Reading the interface of a minibinder against a RelE/ParE toxin

The target was a Pseudomonas toxin of the RelE/ParE family, from a type II toxin-antitoxin system, and the binder was a helical protein of 83 residues.

Target sequence: MSKKKYTVILANTAQFSIENQIQFLAGHAPTEVSQAAAYGHVMPLVDQVVSLLGAAPNAYPVAPELAKLGITKFRRLLVENFRVFYEVNELSLTVTVILFINQRQSVERALVDYAILGSLP

Starting binder: MSLYELLIKLIKPESEEEKEEAVRELRKNYKPTEKERKDTEEGLEMFKEIGKDAPPSKRKYIKNMIEAFELLKEIEEEQEEEQ

The predicted pose of the binder on its target:
């Protein structure tokens, strides 16, 4: 009972937001080397998030930024300079990560970008 | 296979065989541009500095990053000596 394990899924919006963090860190005119360096900076944090959420997704609070907008289904995990937004499905034991954004980014702007970019091929 | 893809295989290998193949491919085919050489040196310096205080969860990633970028620098130096 106390040791449920959850399957963690990165939604397309989360994958896009992770790729954007890598691209941002790789710089204005990246080489494949600077892109690899950015990958190596971001991906350990993603792996840490997957591990934490697979083990204990209910240990972290409902996302206060979204709760003030009336949206209470998403929780927020803080890892270093990043905010990770996700929801938990207790029937399927699944955690779906929807955003991986920098502490300075607006969640409201990210949701707008997410809706727009998520409709592109 | 792109340089980025080969480097990712060194940073997060799925097997030792994948890692060894990526090393062989880089040694055979890596021809650095001037900007790639600069980015390699900057990246290596950064990850060595970050590695001084790295938590256990990041140490393997940082070690793999340093080794990958040291390999690139080694190849660059071998090519300069052949001029």
């Amino acid at each position: 009972m106390s040791k449920k394990k959850y399957t963690v899924i990165l939604a397309n919006t989360a994958q896009f937001s992770i790729e954007n963090q890598i691209q941002f860190l790789a710089g204005h005119a990246p080489t494949e080397v600077s892109q690899a360096a950015a990958y190596g900076h971001v991906m350990p944090l993603v792996d840490q998030v997957v591990s934490l959420l697979g083990a204990a997704p209910n240990a972290y609070p409902v996302a206060p930024e979204l709760a003030k907008l009336g949206i209470t289904k998403f929780r927020r995990l803080l890892v270093e300079n990043f905010r990770v937004f996700y929801e938990v499905n207790e029937l399927s034991l699944t955690v779906t990560v929807i955003l991986f954004i920098n502490q300075r980014q607006s969640v409201e702007r990210a949701l707008v970008d997410y809706a727009i970019l998520g409709s592109l091929p | 296979m792109s340089l980025y893809e080969l480097l990712i295989k060194l940073i997060k290998p799925e097997s030792e065989e994948e890692k060894e193949e990526a090393v062989r491919e880089l040694r055979k085919n890596y021809k650095p541009t001037e900007k790639e050489r600069k980015d390699t040196e900057e990246g290596l310096e950064m990850f060595k500095e970050i590695g001084k205080d790295a938590p256990p969860s990041k140490r393997k990633y940082i070690k793999n990053m340093i080794e990958a970028f040291e390999l690139l620098k080694e190849i660059e130096e071998e090519q300069e000596e052949e001029q």

The site was a mostly helical stretch of the target from Ala29 to Gln48, together with nearby Ile22, Val79 and Glu80. Each mutant was made from, and compared with, the best binder so far, called the template. All structures and outcomes were model predictions, so experiments might show something different.

Mutant 1. The Tyr61→Phe mutant was predicted to bind the target worse. In the binder's fourth helix, Tyr61 had packed against target Met43, Pro44 and Asp47 and hydrogen-bonded to Asp47. Phenylalanine, lacking the hydroxyl, touched only Gly40 and Pro44, and binder Ile11 lost target Ala36. The hydroxyl may have helped seat the ring, and tyrosine stayed.

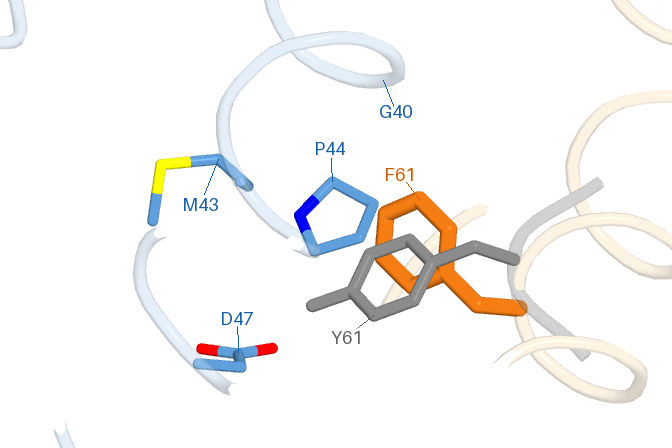
Tyr61→Phe near target Gly40, Met43, Pro44 and Asp47, with the old side chain gray, the new one orange and target residues blue. Throughout, dashed lines are the polar contacts of just the one model drawn; only those that persist from model to model count as bonds in the text.

Mutant 2. Versus the template, Lys12→Glu was predicted to be an equally good binder. This loop residue traded a salt bridge with target Asp47 for a hydrogen bond and packing with Tyr39. Elsewhere, binder Lys58 gained a hydrogen bond to target Gln48, while binder Ile11 lost its packing and Tyr61 its hydrogen bond. Gains and losses may have cancelled, and lysine was retained.

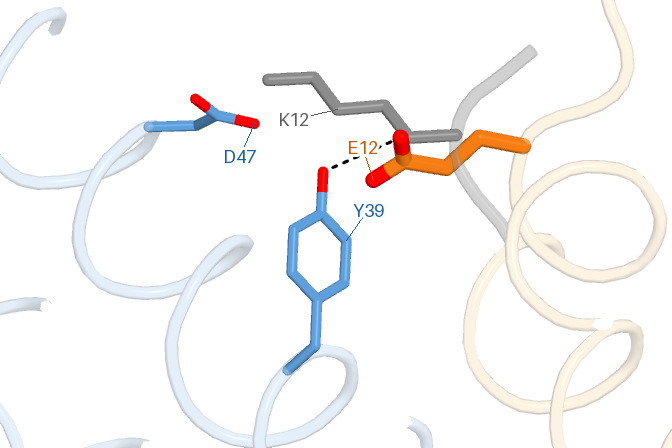
Lys12→Glu beside target Tyr39 and Asp47.

Mutant 3. After Phe47→Met, the binder was expected to bind tighter. The ring, in the third helix, had rested on target Ala37, whereas methionine made no steady target contact here. Binder Lys58 did gain packing on target Pro44. Perhaps a flexible side chain let the helices settle, but the contacts offered no clear explanation. This became the template.

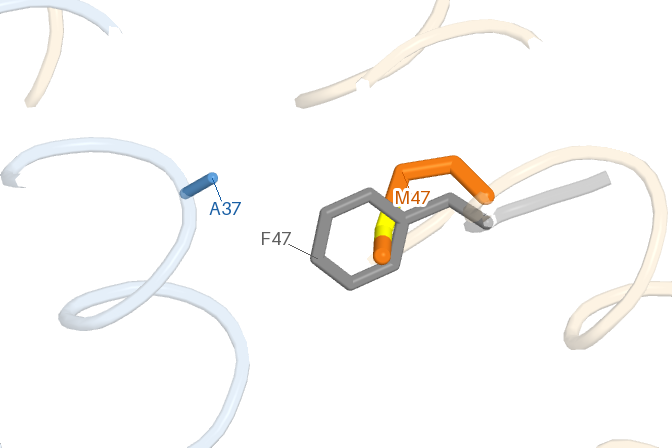
Phe47→Met next to target Ala37.

Mutant 4. The Ser57→His mutant bound the target better in the prediction. Serine, in the fourth helix, had only grazed target Pro44. Histidine packed against Pro44 and Gln48 and hydrogen-bonded to Gln48, so a larger, polar ring probably reached surface that serine had left unused. The edit was carried forward.

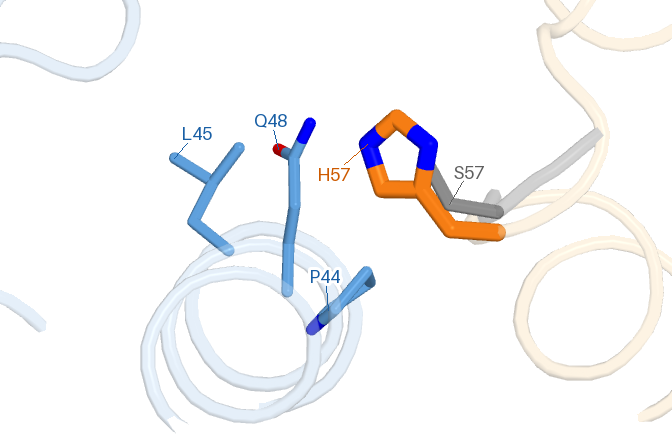
Ser57→His with target Pro44, Leu45 and Gln48.

Mutant 5. Versus the template, the mutant combining Leu3→Ala, Ile50→Met, His57→Tyr and Lys58→Arg was computed to be the stronger binder. Tyr57 kept the packing on target Pro44 and Gln48, added Leu45, and hydrogen-bonded to Glu80 instead of Gln48. Arg58 preserved lysine's contact with Pro44 and salt bridge to Glu80, adding Leu45 and a hydrogen bond to the His41 backbone.

In the first helix, Ala3 still touched target Glu32 but lost a backbone hydrogen bond, while position 50 stayed at the fringe of target His41. Binder Leu7 lost target Val33, and binder Glu36 no longer sat near the like charge of target Glu32. The richer contacts at 57 and 58 were a plausible cause, though no edit was isolated. All four entered the template.

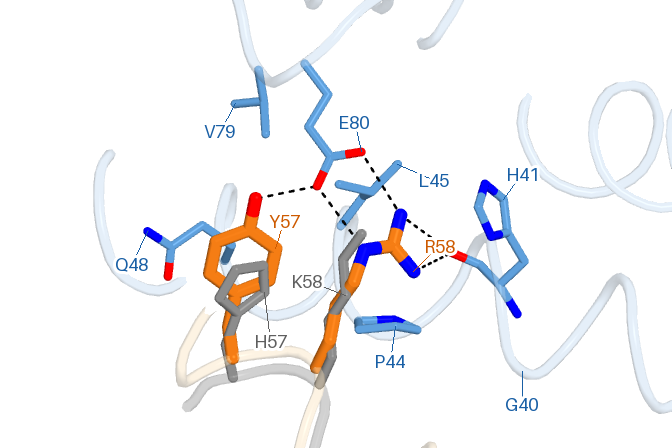
His57→Tyr and Lys58→Arg among target His41, Pro44, Leu45, Gln48 and Glu80.

Mutant 6. After Ala3→Asn, the binder was predicted to bind as before. Asparagine kept the packing on target Glu32 and restored the backbone hydrogen bond, and binder Leu72 reached target Val33. However, binder Glu36 again approached Glu32, a repulsion that may have offset these gains. Alanine stayed.

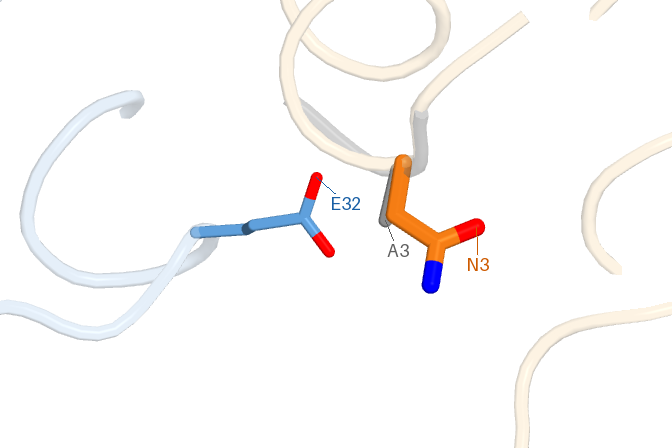
Ala3→Asn beside target Glu32.

Mutant 7. The Ile8→Trp mutant was predicted to bind far worse. Isoleucine, in the first helix, had packed against target Tyr39, and with tryptophan no reliable bound structure emerged. The bulky indole probably could not fit between the helices, and the edit was dropped.

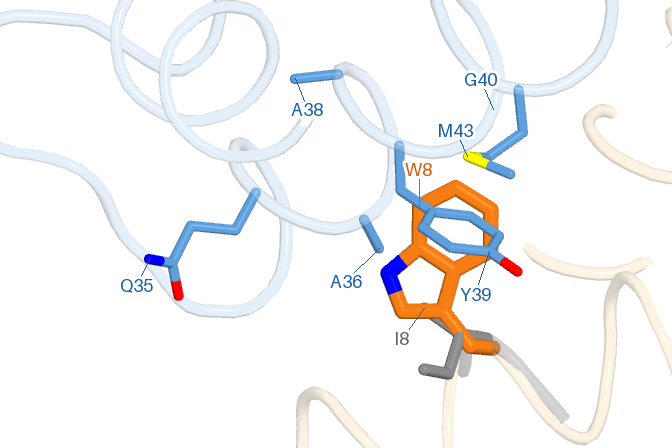
Ile8→Trp overlaid on the template's pose, near target Gln35, Ala36, Tyr39 and Met43.

Mutant 8. Versus the template, Lys12→Arg was an equally good binder by prediction. Arginine kept the salt bridge to target Asp47 and added packing on Tyr39 and Met43. Since glutamate had also been tolerated, this loop position seemed to depend little on charge or extra contact. The template kept lysine.

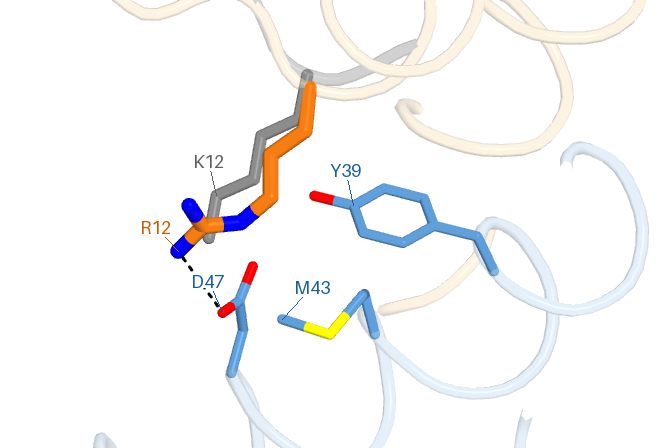
Lys12→Arg with target Tyr39, Met43 and Asp47.

Mutant 9. After Thr40→Trp, Tyr57→Ser, Arg58→Tyr and Met65→Gln, the binder was expected to bind far more loosely. Its position on the target became uncertain. The edits removed the side chains that had gripped target Pro44, Leu45 and Glu80, put bulk where Thr40 had skimmed target Val33, and made the contact with target Ala37 and Gly40 polar. This mutant alone could not apportion the blame, and none was kept.

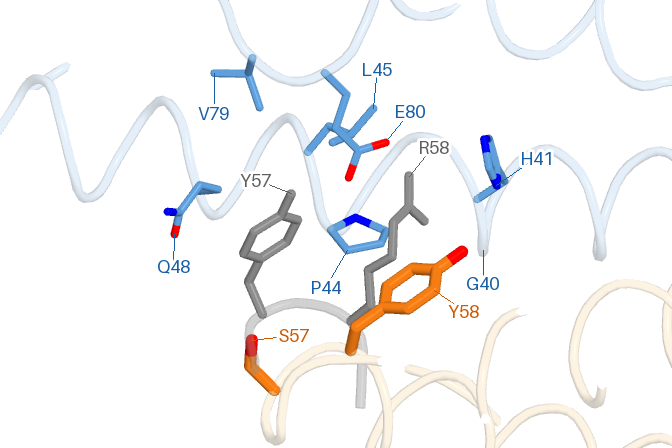
Arg58→Tyr and Tyr57→Ser overlaid on the template's pose, near target His41, Pro44, Leu45, Gln48 and Glu80.

Mutant 10. The mutant with Ile8→Val, Tyr30→Leu, Pro55→Asp and Arg58→Leu bound far worse in the prediction. No dependable complex was obtained. Leucine could not reproduce arginine's bonds to target Glu80 and the His41 backbone, and Asp55 probably brought a negative charge near Glu80. Valine shortened the side chain facing target Tyr39, while loop residue Tyr30 had only brushed target Val33. Any of these might have contributed, and the template stood.

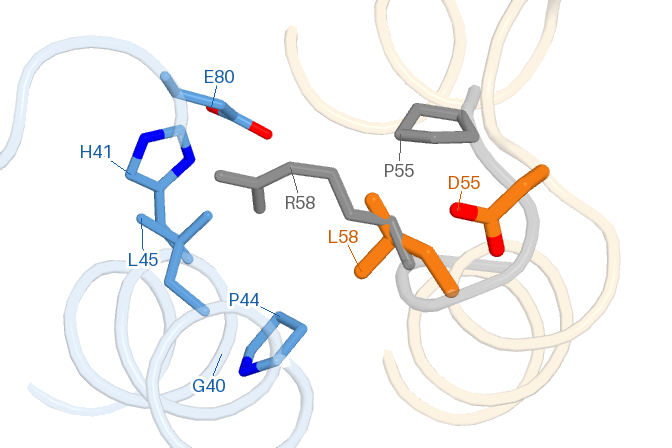
Arg58→Leu and Pro55→Asp overlaid on the template's pose, near target His41, Pro44, Leu45 and Glu80.

Mutant 11. Versus the template, the mutant with Ser2→Ile, Ala3→Val, Asp39→Glu and Met65→Lys was predicted to be a far weaker binder. It could not be placed with confidence. Asp39, in the third helix, had hydrogen-bonded to target Thr31 and packed on Val33, a geometry the longer glutamate may have missed. Lys65 brought charge toward target Ala37 and Gly40, which offered no counter-charge, and the other edits lay by target Glu32. Their effects were inseparable, and all were discarded.

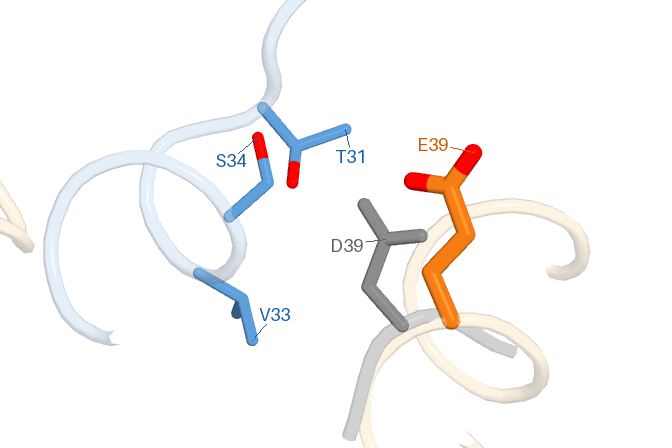
Asp39→Glu overlaid on the template's pose, near target Thr31, Val33 and Ser34.

Mutant 12. After Pro55→Ile, the binder was computed to bind far more loosely. This loop proline had made only marginal contact with target Glu80. Isoleucine packed on target Gln48, but binder Tyr57 lost target Leu45 and its hydrogen bond to Glu80, and binder Ile11 lost target Ala36. Proline restricts the backbone, so it had probably positioned the neighbouring fourth helix. It was retained.

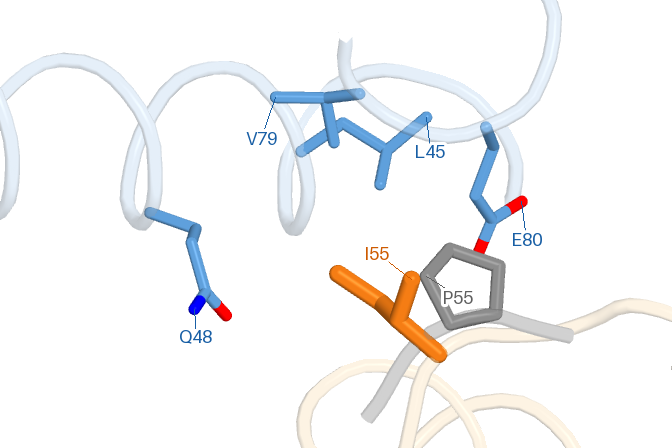
Pro55→Ile near target Leu45, Gln48, Val79 and Glu80, with the old binder overlaid on the new pose.

Mutant 13. The Met65→Gln mutant was predicted to bind about equally well. Methionine, in the fourth helix, had packed on target Ala37 and Gly40, which glutamine scarcely reached. Binder Met47, which touched Ala37 in this template, lost that contact, while binder Leu7, Lys12 and Arg58 gained packing. The result suggested that mutant 9 owed its decline mainly to its other edits. Methionine stayed.

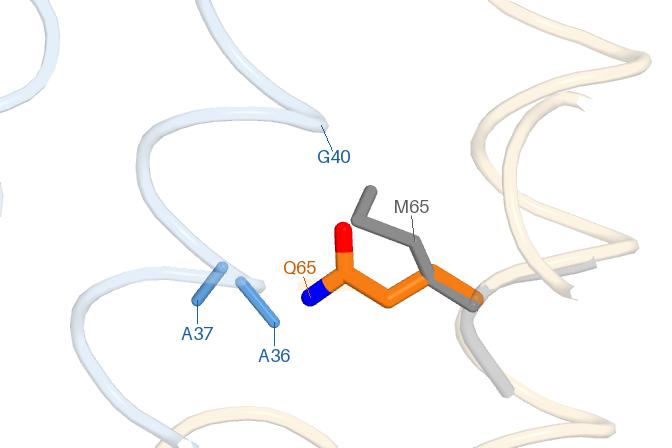
Met65→Gln facing target Ala36, Ala37 and Gly40.

Mutant 14. Versus the template, the mutant with Ala3→Glu, Lys12→Arg, Glu36→Leu and Asp39→His was expected to be a far weaker binder. It yielded no trustworthy complex. Arg12 had been tolerated alone, which pointed to the rest. Glu3 may have repelled target Glu32, while Leu36 and His39 replaced third-helix residues that had both contacted target Thr31 and Val33. The template was unchanged.

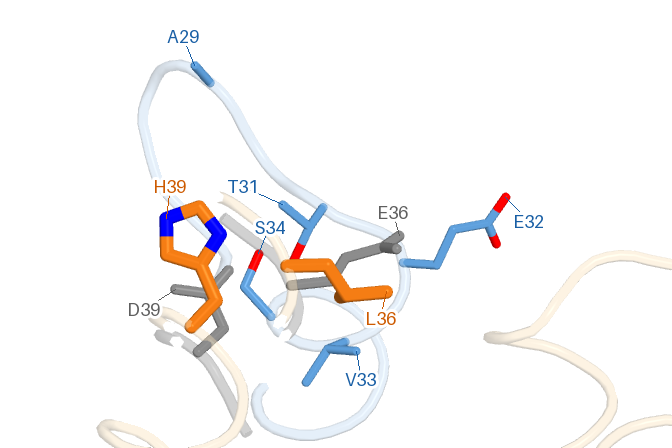
Asp39→His and Glu36→Leu overlaid on the template's pose, near target Thr31, Glu32, Val33 and Ser34.

Mutant 15. After Ala3→Ile, predicted binding remained about the same. Like asparagine, isoleucine packed on target Glu32 and regained the backbone hydrogen bond, with binder Glu36 again close to that like charge. Binder Leu7 and Leu72 gained target Val33. Position 3 apparently accepted quite different uncharged side chains, and alanine remained.

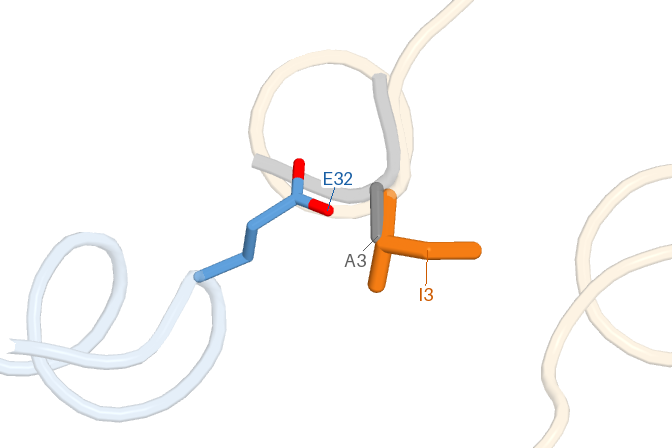
Ala3→Ile beside target Glu32.

Mutant 16. The Phe69→Glu mutant was predicted to bind far worse. The ring, in the fourth helix, had covered target Val33 and Ala37, and with glutamate no convincing bound arrangement was found. Burying a carboxylate against these nonpolar side chains was probably costly, and phenylalanine stayed.

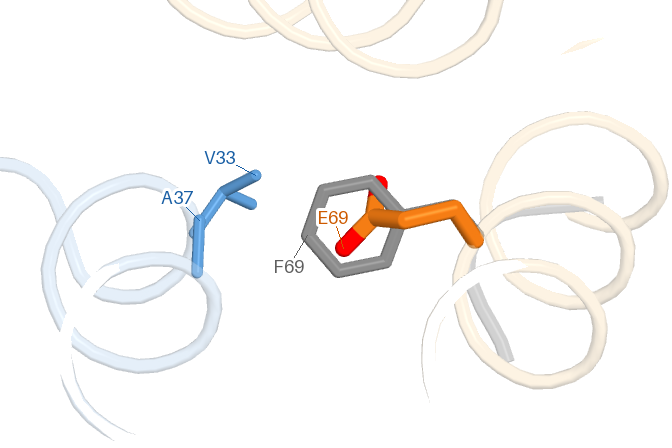
Phe69→Glu overlaid on the template's pose, near target Val33 and Ala37.

The best design overall was mutant 5, which differed from the start by Leu3→Ala, Phe47→Met, Ile50→Met, Ser57→Tyr and Lys58→Arg. It was predicted to bind far better than the starting binder, with a confidently modelled interface.

Final binder: MSAYELLIKLIKPESEEEKEEAVRELRKNYKPTEKERKDTEEGLEMMKEMGKDAPPYRRKYIKNMIEAFELLKEIEEEQEEEQ

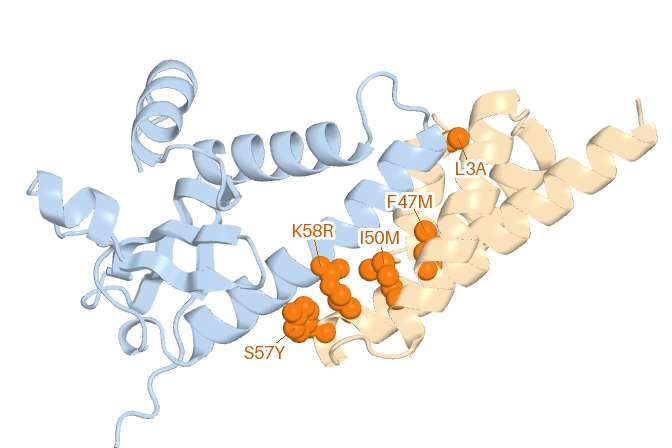
The whole final complex, with the target pale blue, the binder pale orange and side chains that differ from the start as orange spheres.

For this target, the predictions favored nonpolar cover along the helix face from Val33 to Tyr39. Binder Phe69 lay over Val33 and Ala37, with flexible Met47 also at Ala37, while Tyr4, Leu7, Ile8 and Ile11 together covered Ala36 and Tyr39. Around target Pro44 and Leu45, they favored large side chains that both packed and made polar bonds: Tyr57 and Arg58 toward target Glu80, and Tyr61 toward target Asp47. Binder Lys35, Glu36 and Asp39 held the edge at target Thr31, although none was tested alone.

Binder positions 3, 12 and 65 tolerated the single edits tried. The predictions argued against tryptophan at 8, a negative charge at 69, loss of the hydroxyl at 61 and replacement of Pro55, with more tentative warnings against changing Asp39 or giving up the positive charge at 58.